Nanobody design against an unannotated Actinomycetes protein

The target was an unannotated protein from Actinomycetes, possibly a single domain of it: MALGIIGSPELLFLDEPTTGFDPEARRSFWELIRTLKSEGTTILLTTHYLDEAQELADRVGVINNGKIIEIATPATLGGRNNAPAKVMWLENGISKELLTSNPTDEVIKLSKQFNGPIPELQVLRPNLEEIYLRMIGELK

The starting nanobody (VHH), numbered sequentially along its chain, was: QVQLVESGGGLVQAGGSLRLSCAASGFDVGYYIIYWYRQAPGKEREWVAAIYALGSKLEYADSVKGRFTISRDNAKNTVYLQMNSLKPEDTAVYYCYVGYGGEYWGQGTQVTVSA

This is the structural model for those sequences.
């Protein structure tokens, strides 16, 4: 990445800065941003890559229909740190899922239904993208 | 300041109904995910339902699907939890929660379902 930053600006605006980057170039850009933050630079960044927001942002602002609807940390956006976990598995070749705040208890209950390994068991917390989609009404 | 206040709890016989309210101030409930949780004595807090932003998806814990309905009245800035076909197992303190730039919980409202 060629960067025209001179004099370590106090404020930097970046509009979709990694669009078109290959994965290595994106990671290098992320390290540059982290360095600038550590040096005290204030950065306003727009992105449609939610992994980028999760990796770089101290705070995330979600815009929908021309309005800012929430400003939060990546960990707390949309109540993410308290959102229910998703437990997923296969049952007779059919994908099953449920949402729970107590995934350990649910997995224990499931294990009693299966004499052996639970097929394709996953326990997932929502990532930032899933929360974002829930906030803008795009996820079913 | 962001504040959530629950109301509508009480004592009800099994099979009965209650409607809980979560009145919000300091933000517009229509643009945020609002969660209902409950906590029975001696148990961990458990997620019950969520209403997504912008008219939007509703999600329910399996234990309450078909019996509970979450809804929102944007004009009153209030989220509701309609609880039907109540069971003694539904006895708990019910809380609403929003992640508005931080963690905001209501004070809770007690629901007691007698056999």
């Amino acid at each position: 990445m060629a960067l025209g930053i001179i004099g370590s600006p106090e404020l930097l605006f970046l509009d979709e800065p990694t669009t078109g980057f290959d994965p290595e170039a994106r990671r290098s850009f992320w390290e540059l941003i982290r360095t600038l933050k550590s040096e005290g630079t204030t950065i306003l960044l727009t992105t449609h890559y939610l992994d980028e927001a999760q990796e770089l942002a101290d705070r995330v602002g979600v815009i929908n229909n021309g309005k800012i609807i929430e400003i939060a940390t990546p960990a707390t956006l949309g109540g993410r740190n308290n959102a229910p976990a998703k437990v997923m598995w296969l049952e007779n070749g059919i994908s099953k899922e449920l949402l729970t705040s107590n995934p350990t208890d649910e997995v224990i209950k499931l294990s009693k239904q299966f004499n052996g390994p639970i097929p394709e068991l996953q326990v997932l917390r929502p990532n930032l993208e899933e929360i974002y989609l829930r906030m803008i009404g795009e996820l079913k | 300041q962001v504040q959530l206040v629950e109301s509508g709890g009480g004592l009800v016989q099994a099979g009965g109904s209650l409607r809980l309210s979560c009145a919000a101030s300091g933000f517009d409930v229509g643009y945020y995910i609002i969660y209902w949780y409950r906590q029975a004595p001696g148990k961990e807090r458990e997620w019950v339902a969520a209403i997504y932003a912008l008219g939007s998806k509703l999600e329910y814990a399996d234990s309450v699907k078909g019996r509970f309905t979450i809804s929102r009245d944007n004009a009153k800035n209030t989220v509701y939890l309609q609880m039907n076909s109540l069971k003694p197992e539904d006895t708990a303190v019910y809380y609403c929660y929003v992640g508005y730039g931080g963690e905001y919980w209501g004070q809770g409202t007690q629901v007691t379902v007698s056999a």

All structures and verdicts on binding here came from computation, and none was measured in an experiment.

The first mutant, I33Y+A53L+G102K, was strongly disfavored by the calculation relative to the starting design. Ile33 in the nanobody's CDR1 had rested against target Arg134, and Ala53 in CDR2 against target Met135, while Gly102 in CDR3 had no lasting contact. The mutant could not be placed reliably on the target. Larger side chains may have crowded the target helix, but no single change could be blamed.

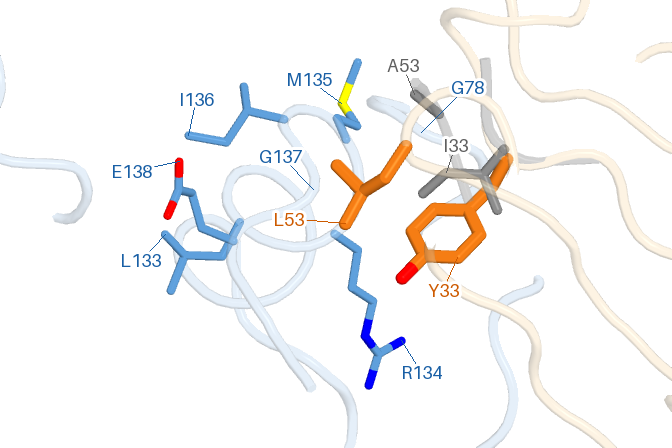
I33Y and A53L laid onto the earlier pose near target Arg134 and Met135, with old side chains gray, new ones orange and target residues blue. Dashes in these pictures mark polar contacts in a single prediction; the description keeps to bonds found in a majority of the models.

Y35L+Y52N was also heavily disfavored. In the starting design, CDR1 Tyr35 hydrogen-bonded to the backbone of target Gly78 and lay against target Ala83 and Pro84, while CDR2 Tyr52 both leaned on and hydrogen-bonded to target Arg134. No dependable complex emerged. Leucine lacks the hydroxyl and asparagine the broad ring, so either change may have removed a useful combination of reach, packing and polarity.

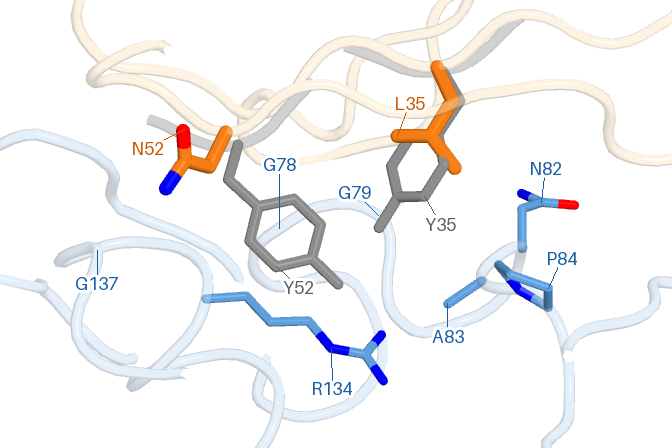
Y35L and Y52N laid onto the earlier pose, with target Gly78, Ala83, Pro84 and Arg134.

The calculation disfavored Y31R+Y97Q, though less severely. CDR1 Tyr31 had covered target Ile69, and CDR3 Tyr97 had sat against the target loop at Gly79 and Asn82, hydrogen-bonding to Asn81 and Asn82. Glutamine can form hydrogen bonds but offers no aromatic face to lay on a loop. That was a plausible cost, although the mutant's pose was too uncertain to separate it from the effect of the arginine.

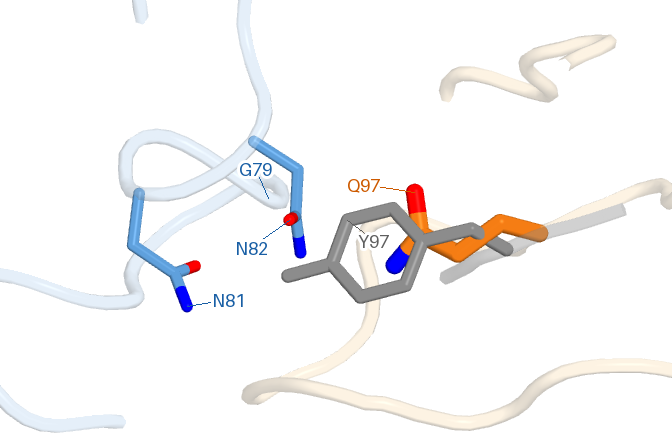
Y97Q beside target Gly79, Asn81 and Asn82.

L54I+Y97H+G101V was disfavored by a wide margin. CDR2 Leu54 had only grazed target Ile136, and CDR3 Gly101 had skimmed the target strand from Glu70 to Ala72. With no trustworthy pose, the cause remained open. Histidine may have been too short to replace the nanobody's Tyr97, or a branched valine may not have fitted where glycine approached the strand.

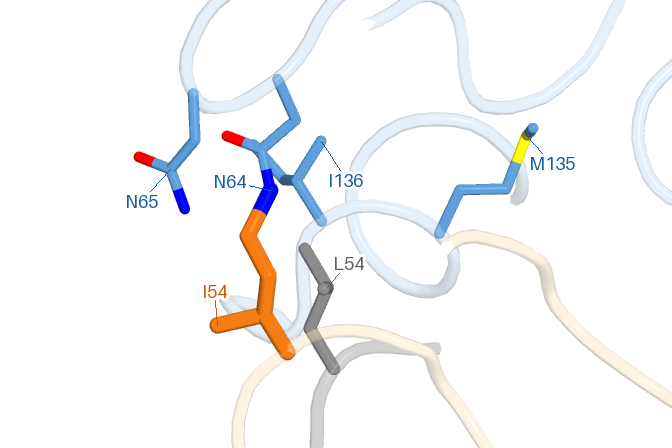
L54I near target Asn64, Asn65, Met135 and Ile136.

Y31R+Y35Q+Y100V was strongly disfavored as well. It took away the nanobody rings that met target Ile69 and the target loop around Ala83 and Pro84, along with CDR3 Tyr100, which had brushed target Glu70. The new side chains could not be located with confidence. Tyr35 had the most extensive contacts of the replaced residues, making its loss a reasonable but unproven explanation.

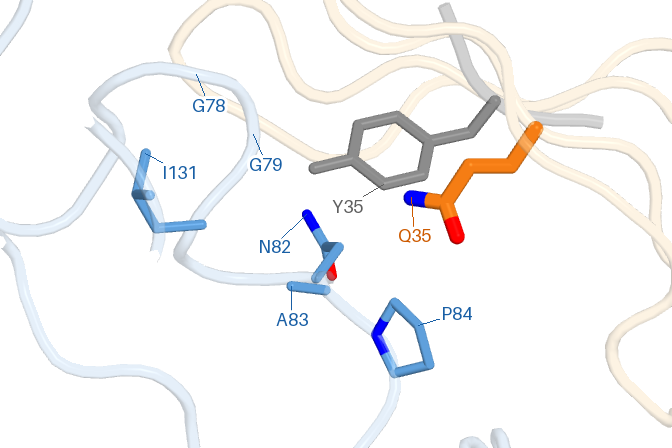
Y35Q among target Gly78, Asn82, Ala83 and Pro84.

With I33Q+G102E, the calculation again strongly disfavored the mutant, leaving the starting design as the current lead. A polar amide replaced the nanobody's Ile33 against target Arg134, and a charge replaced its noncontacting Gly102. The complex was poorly defined. The first mutant had altered these same positions, so a need for compact hydrophobic packing at 33 and a need for glycine's flexibility at 102 were both possible.

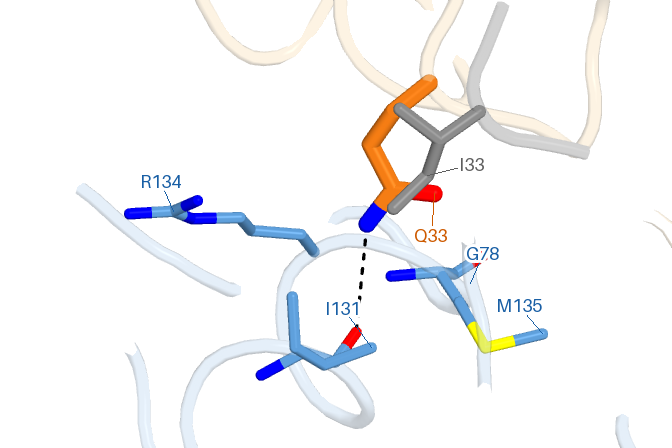
I33Q near target Ile131, Arg134 and Met135.

L54I+K57P+E103D was favored by the calculation and became the current lead. In CDR3, Glu103 had lain against target Asn81 and hydrogen-bonded to it and Asn82, whereas the shorter Asp103 kept only the bond to Asn81. In CDR2, Ile54 grazed target Gly137 instead of Ile136, and Pro57, like the lysine before it, hardly reached target Leu139. Elsewhere, nanobody Ile33 gained contact with target Ile131, and nanobody Tyr52 lost its hydrogen bond to target Arg134. These contacts did not clearly explain the gain, though L54I was evidently tolerable in this combination.

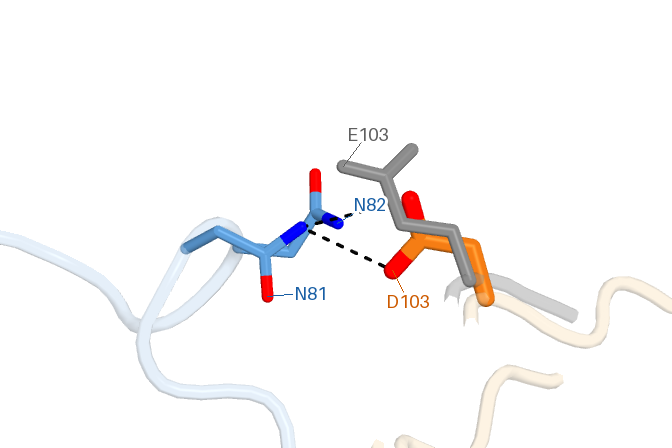
E103D beside target Asn81 and Asn82.

Against that lead, Y35R+P57I+G99L was heavily disfavored. Besides replacing the nanobody's Tyr35 and peripheral Pro57, it added bulk at CDR3 Gly99, which had lightly touched target Glu70, Gly78 and Gly79. No reliable pose resulted. Leucine, glutamine and arginine at 35 had now all accompanied large setbacks, suggesting that the target loop suited tyrosine's ring and hydroxyl, although other changes were always present.

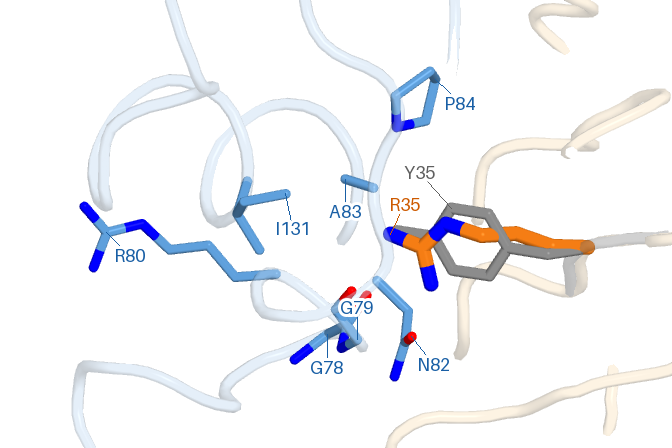
Y35R laid onto the earlier pose, with target Gly78, Gly79, Ala83 and Pro84.

Y32W+Y100L was disfavored by the calculation. CDR1 Tyr32 had hydrogen-bonded to the backbone of target Ile69 while lying across Ile69 and Glu70, and tryptophan preserved the packing without the bond. Nanobody Leu100 retained a faint contact with target Glu70 but not Ile69. Nanobody Ile33 also came away from target Arg134. Those losses may have outweighed new contacts elsewhere, which included a salt bridge from nanobody Glu59 to target Arg134.

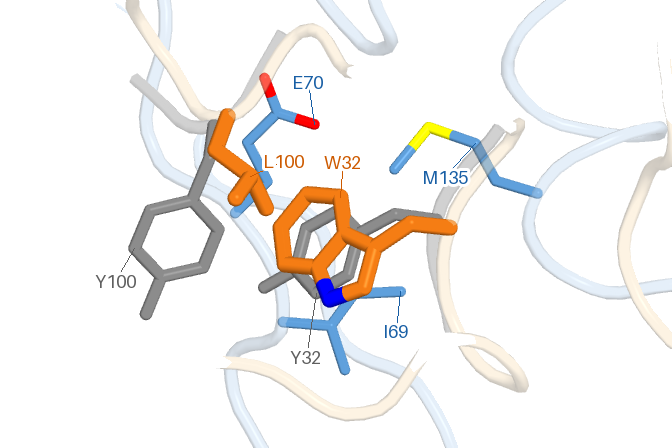
Y32W and Y100L with target Ile69, Glu70 and Met135.

The calculation was indifferent to Y31G+Y97F, so the current lead was kept. Nanobody Gly31 gave up the packing on target Ile69 and merely brushed target Met135. Nanobody Phe97 stayed against target Gly79 and Asn82 but lost the hydrogen bond to Asn82. Unless the changes offset each other, the ring at 31 was dispensable, and the ring at 97 mattered more than its hydroxyl. That reading also fitted the earlier setbacks with glutamine and the smaller, more polar histidine.

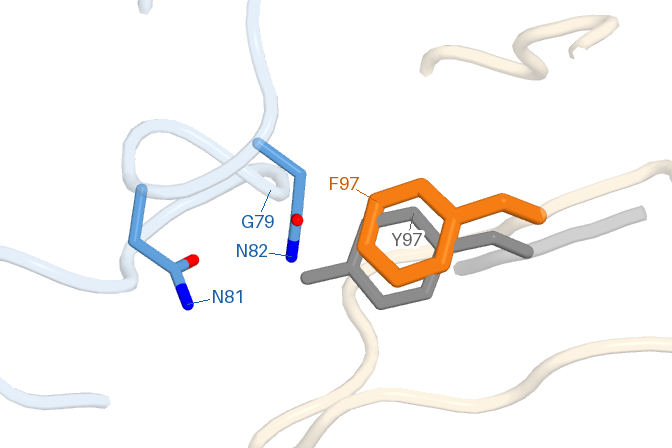
Y97F against target Gly79, Asn81 and Asn82.

G30S+Y32K was favored, and both changes were carried forward. In CDR1, Lys32 kept the hydrogen bond to the backbone of target Ile69 but shed tyrosine's packing on Ile69 and Glu70. Position 30 had no persistent contact before or after, and nanobody Gly101 lost a backbone hydrogen bond to target Glu70. A positive charge near that glutamate might have helped, as might an effect of serine on loop shape, but the contacts alone did not account for the result.

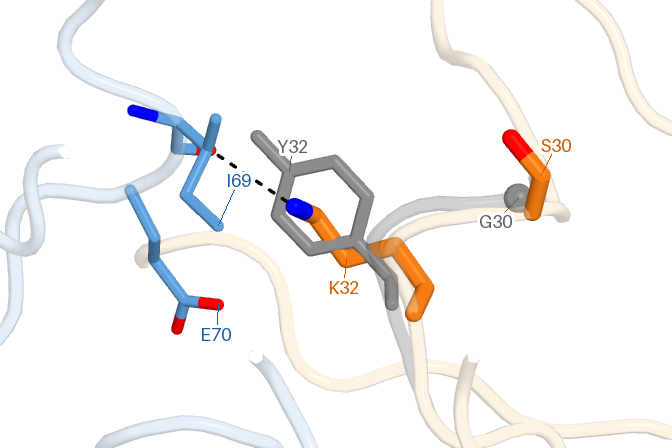
Y32K and G30S with target Ile69 and Glu70.

K32Y+G99Y was disfavored relative to the new lead. Nanobody Tyr32 regained its packing on target Ile69 and Glu70 and kept the backbone bond. In CDR3, Tyr99 went from glycine's light touch to pressing on target Glu70, Ala72, Thr76 and Gly79, with a hydrogen bond to Thr76. More contact thus did not mean better predicted binding. The cost could have come from undoing Lys32, from forcing a ring into a glycine position, or from both.

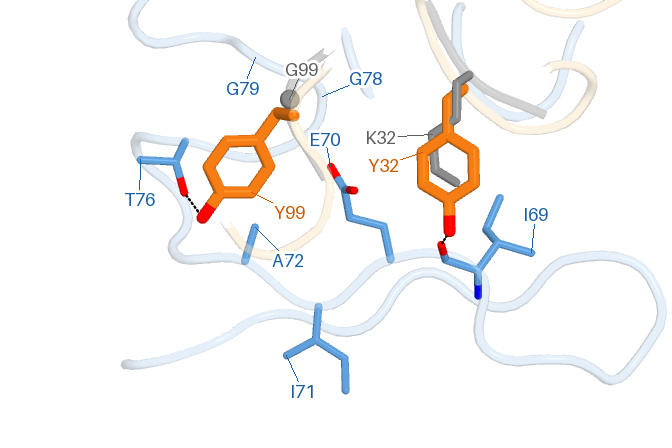
G99Y and K32Y among target Ile69, Glu70, Ala72, Thr76 and Gly79.

The calculation favored K32S+A53G, which took over as the current lead. Nanobody Ser32 lost lysine's bond to target Ile69 and made no stable contact. Nanobody Gly53 gave up alanine's contact with target Met135 but kept a main-chain hydrogen bond to the backbone of Arg134. Meanwhile, the backbone of nanobody Gly101 recovered its bond to target Glu70. A smaller residue at 32 may have let CDR3 settle against the target strand, although this mutant did not separate the two changes.

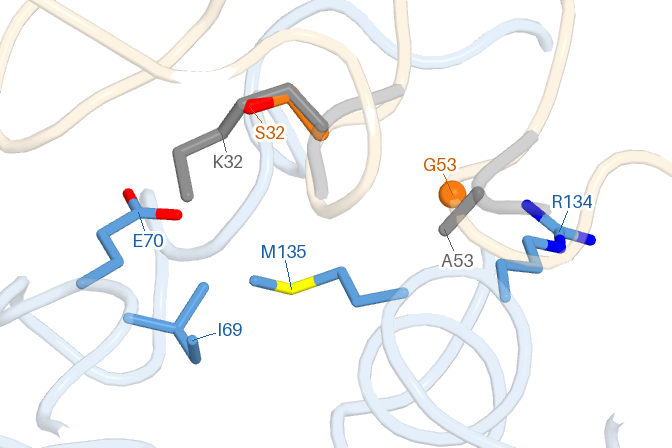
A53G and K32S with target Ile69, Glu70, Arg134 and Met135.

G53A+L58T was neither favored nor disfavored, and was not adopted. The restored methyl group of nanobody Ala53 met target Met135 again, and the backbone bond to target Arg134 persisted. CDR2 position 58 had no regular contact as either leucine or threonine. Since alanine returned without evident cost, K32S looked the likelier source of the preceding gain.

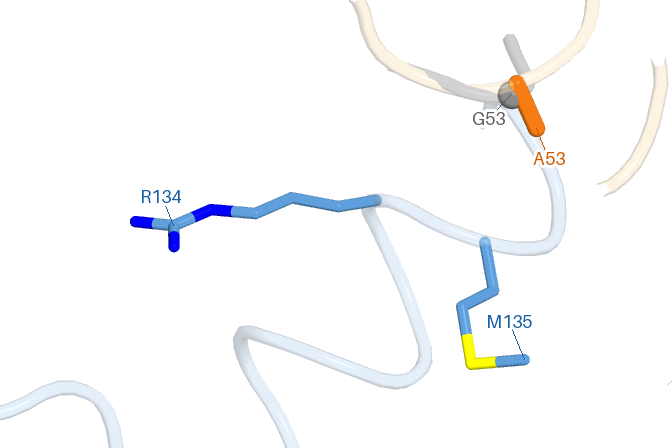
G53A beside target Arg134 and Met135.

I54R+G101Q was disfavored by the calculation. In the current lead, nanobody Ile54 nestled against target Arg134 and Ile136 and shared a backbone hydrogen bond with Arg134. Arginine lay against target Ile136 and Gly137 instead, without that bond. Nanobody Gln101 lost glycine's backbone bond to target Glu70 and only skimmed Glu70 and Ile71. Either loss could have mattered, and a positive charge near target Arg134 may have added to the cost.

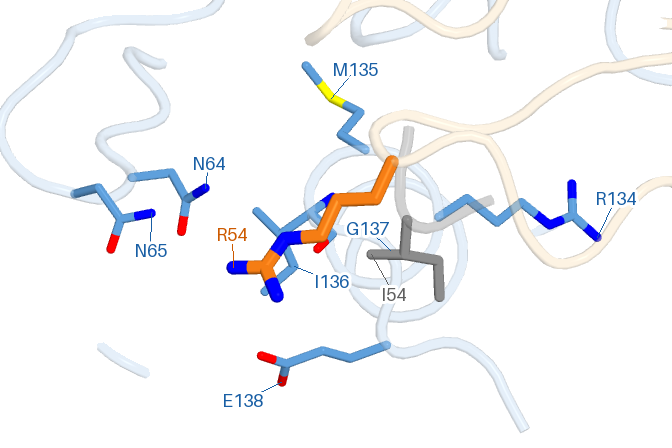
I54R near target Arg134, Met135, Ile136 and Gly137.

D28T+G53A came out about level with the current lead, which stayed in place. CDR1 position 28 made no sustained contact as aspartate or threonine, so its charge probably mattered little. Nanobody Ala53 once more added contact with target Met135 while holding the backbone bond to Arg134, and once more the extra packing brought no apparent benefit.

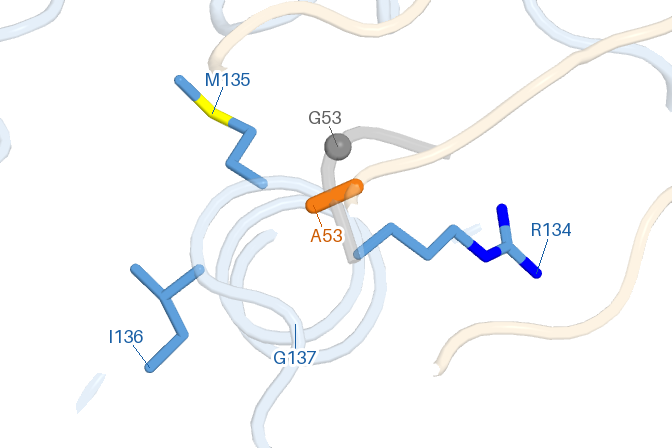
G53A with target Arg134, Met135, Ile136 and Gly137.

The calculation showed no preference between D28T+G55R and the current lead, and neither change was kept. Nanobody Thr28 again stayed off the target. In CDR2, Arg55 just reached target Leu139, where glycine had made no contact, and nearby Pro57 settled against the same leucine. Position 55 seemed peripheral enough to accept a long, charged side chain without profiting from it.

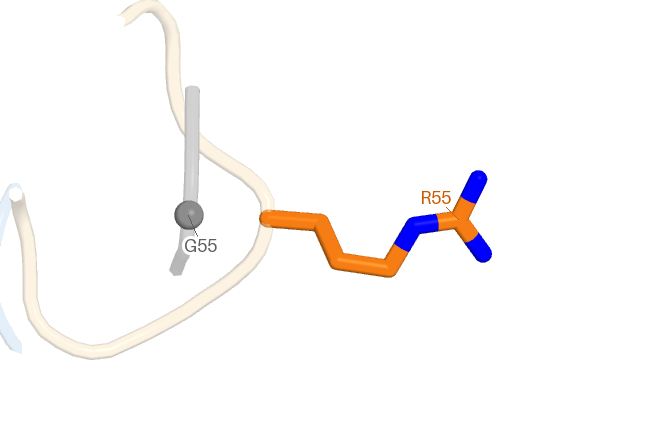
G55R, with no target residue close enough to be drawn.

G53A+G55R+L58T was likewise neutral in the calculation. Nanobody Ala53 touched target Met135 and retained the backbone bond to Arg134, nanobody Arg55 glanced off target Gly137, and nanobody Thr58 made no lasting contact. Combining these tolerated CDR2 changes revealed no added benefit, and the current lead stood.

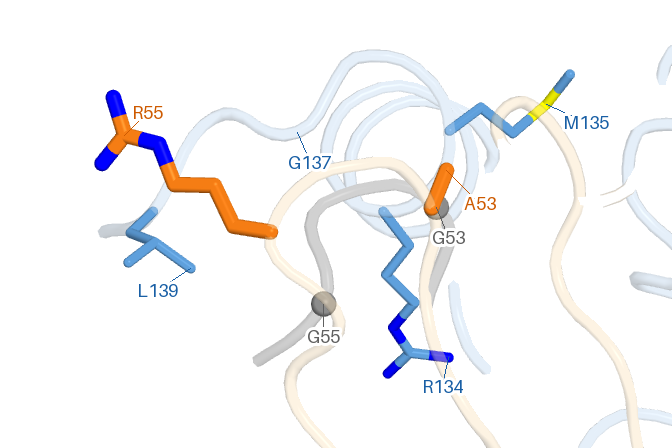
G53A and G55R with target Arg134, Met135, Gly137 and Leu139.

The best design overall was the lead produced by K32S+A53G. It differed from the start by G30S+Y32S+A53G+L54I+K57P+E103D, was strongly favored over it by the calculation, and had a confidently predicted interface. Its sequence was: QVQLVESGGGLVQAGGSLRLSCAASGFDVSYSIIYWYRQAPGKEREWVAAIYGIGSPLEYADSVKGRFTISRDNAKNTVYLQMNSLKPEDTAVYYCYVGYGGDYWGQGTQVTVSA

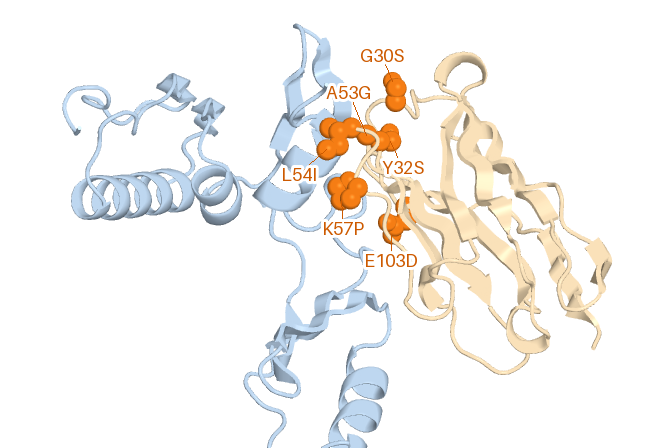
The whole final complex, with the target pale blue, the nanobody pale orange and side chains that differ from the start as orange spheres.

Taken together, the predictions favored aromatic side chains against the target loop from Gly78 to Pro84. Nanobody Tyr35 supplied both a ring and a hydrogen bond there, position 97 accepted tyrosine or phenylalanine, and the short, acidic Asp103 bonded to target Asn81. Nanobody residues that were never varied also took part: Tyr37 bonded to the backbone of target Asn82, Trp47 met target Pro84, Leu99 and Ser101, and Glu59 and Asp62 rested on target Leu99 and Leu98, respectively.

At the target helix around Arg134, the favored nanobody used hydrophobic isoleucines at 33 and 54, tyrosine at 52, and backbone hydrogen bonds from 53 and 54, with glycine or alanine serving about equally at 53. At the target strand bearing Ile69 and Glu70, it combined a small serine at 32 with hydrogen bonds from Tyr100 and the Gly101 backbone. Nanobody positions 28, 55 and 58 tolerated the changes tried. With the caution that changes always came in groups, the predictions argued against replacing Ile33 or Tyr35, removing the six-membered ring at 97, placing tryptophan at 32, a bulky residue at 53 or arginine at 54, and enlarging the CDR3 glycines at 99, 101 and 102.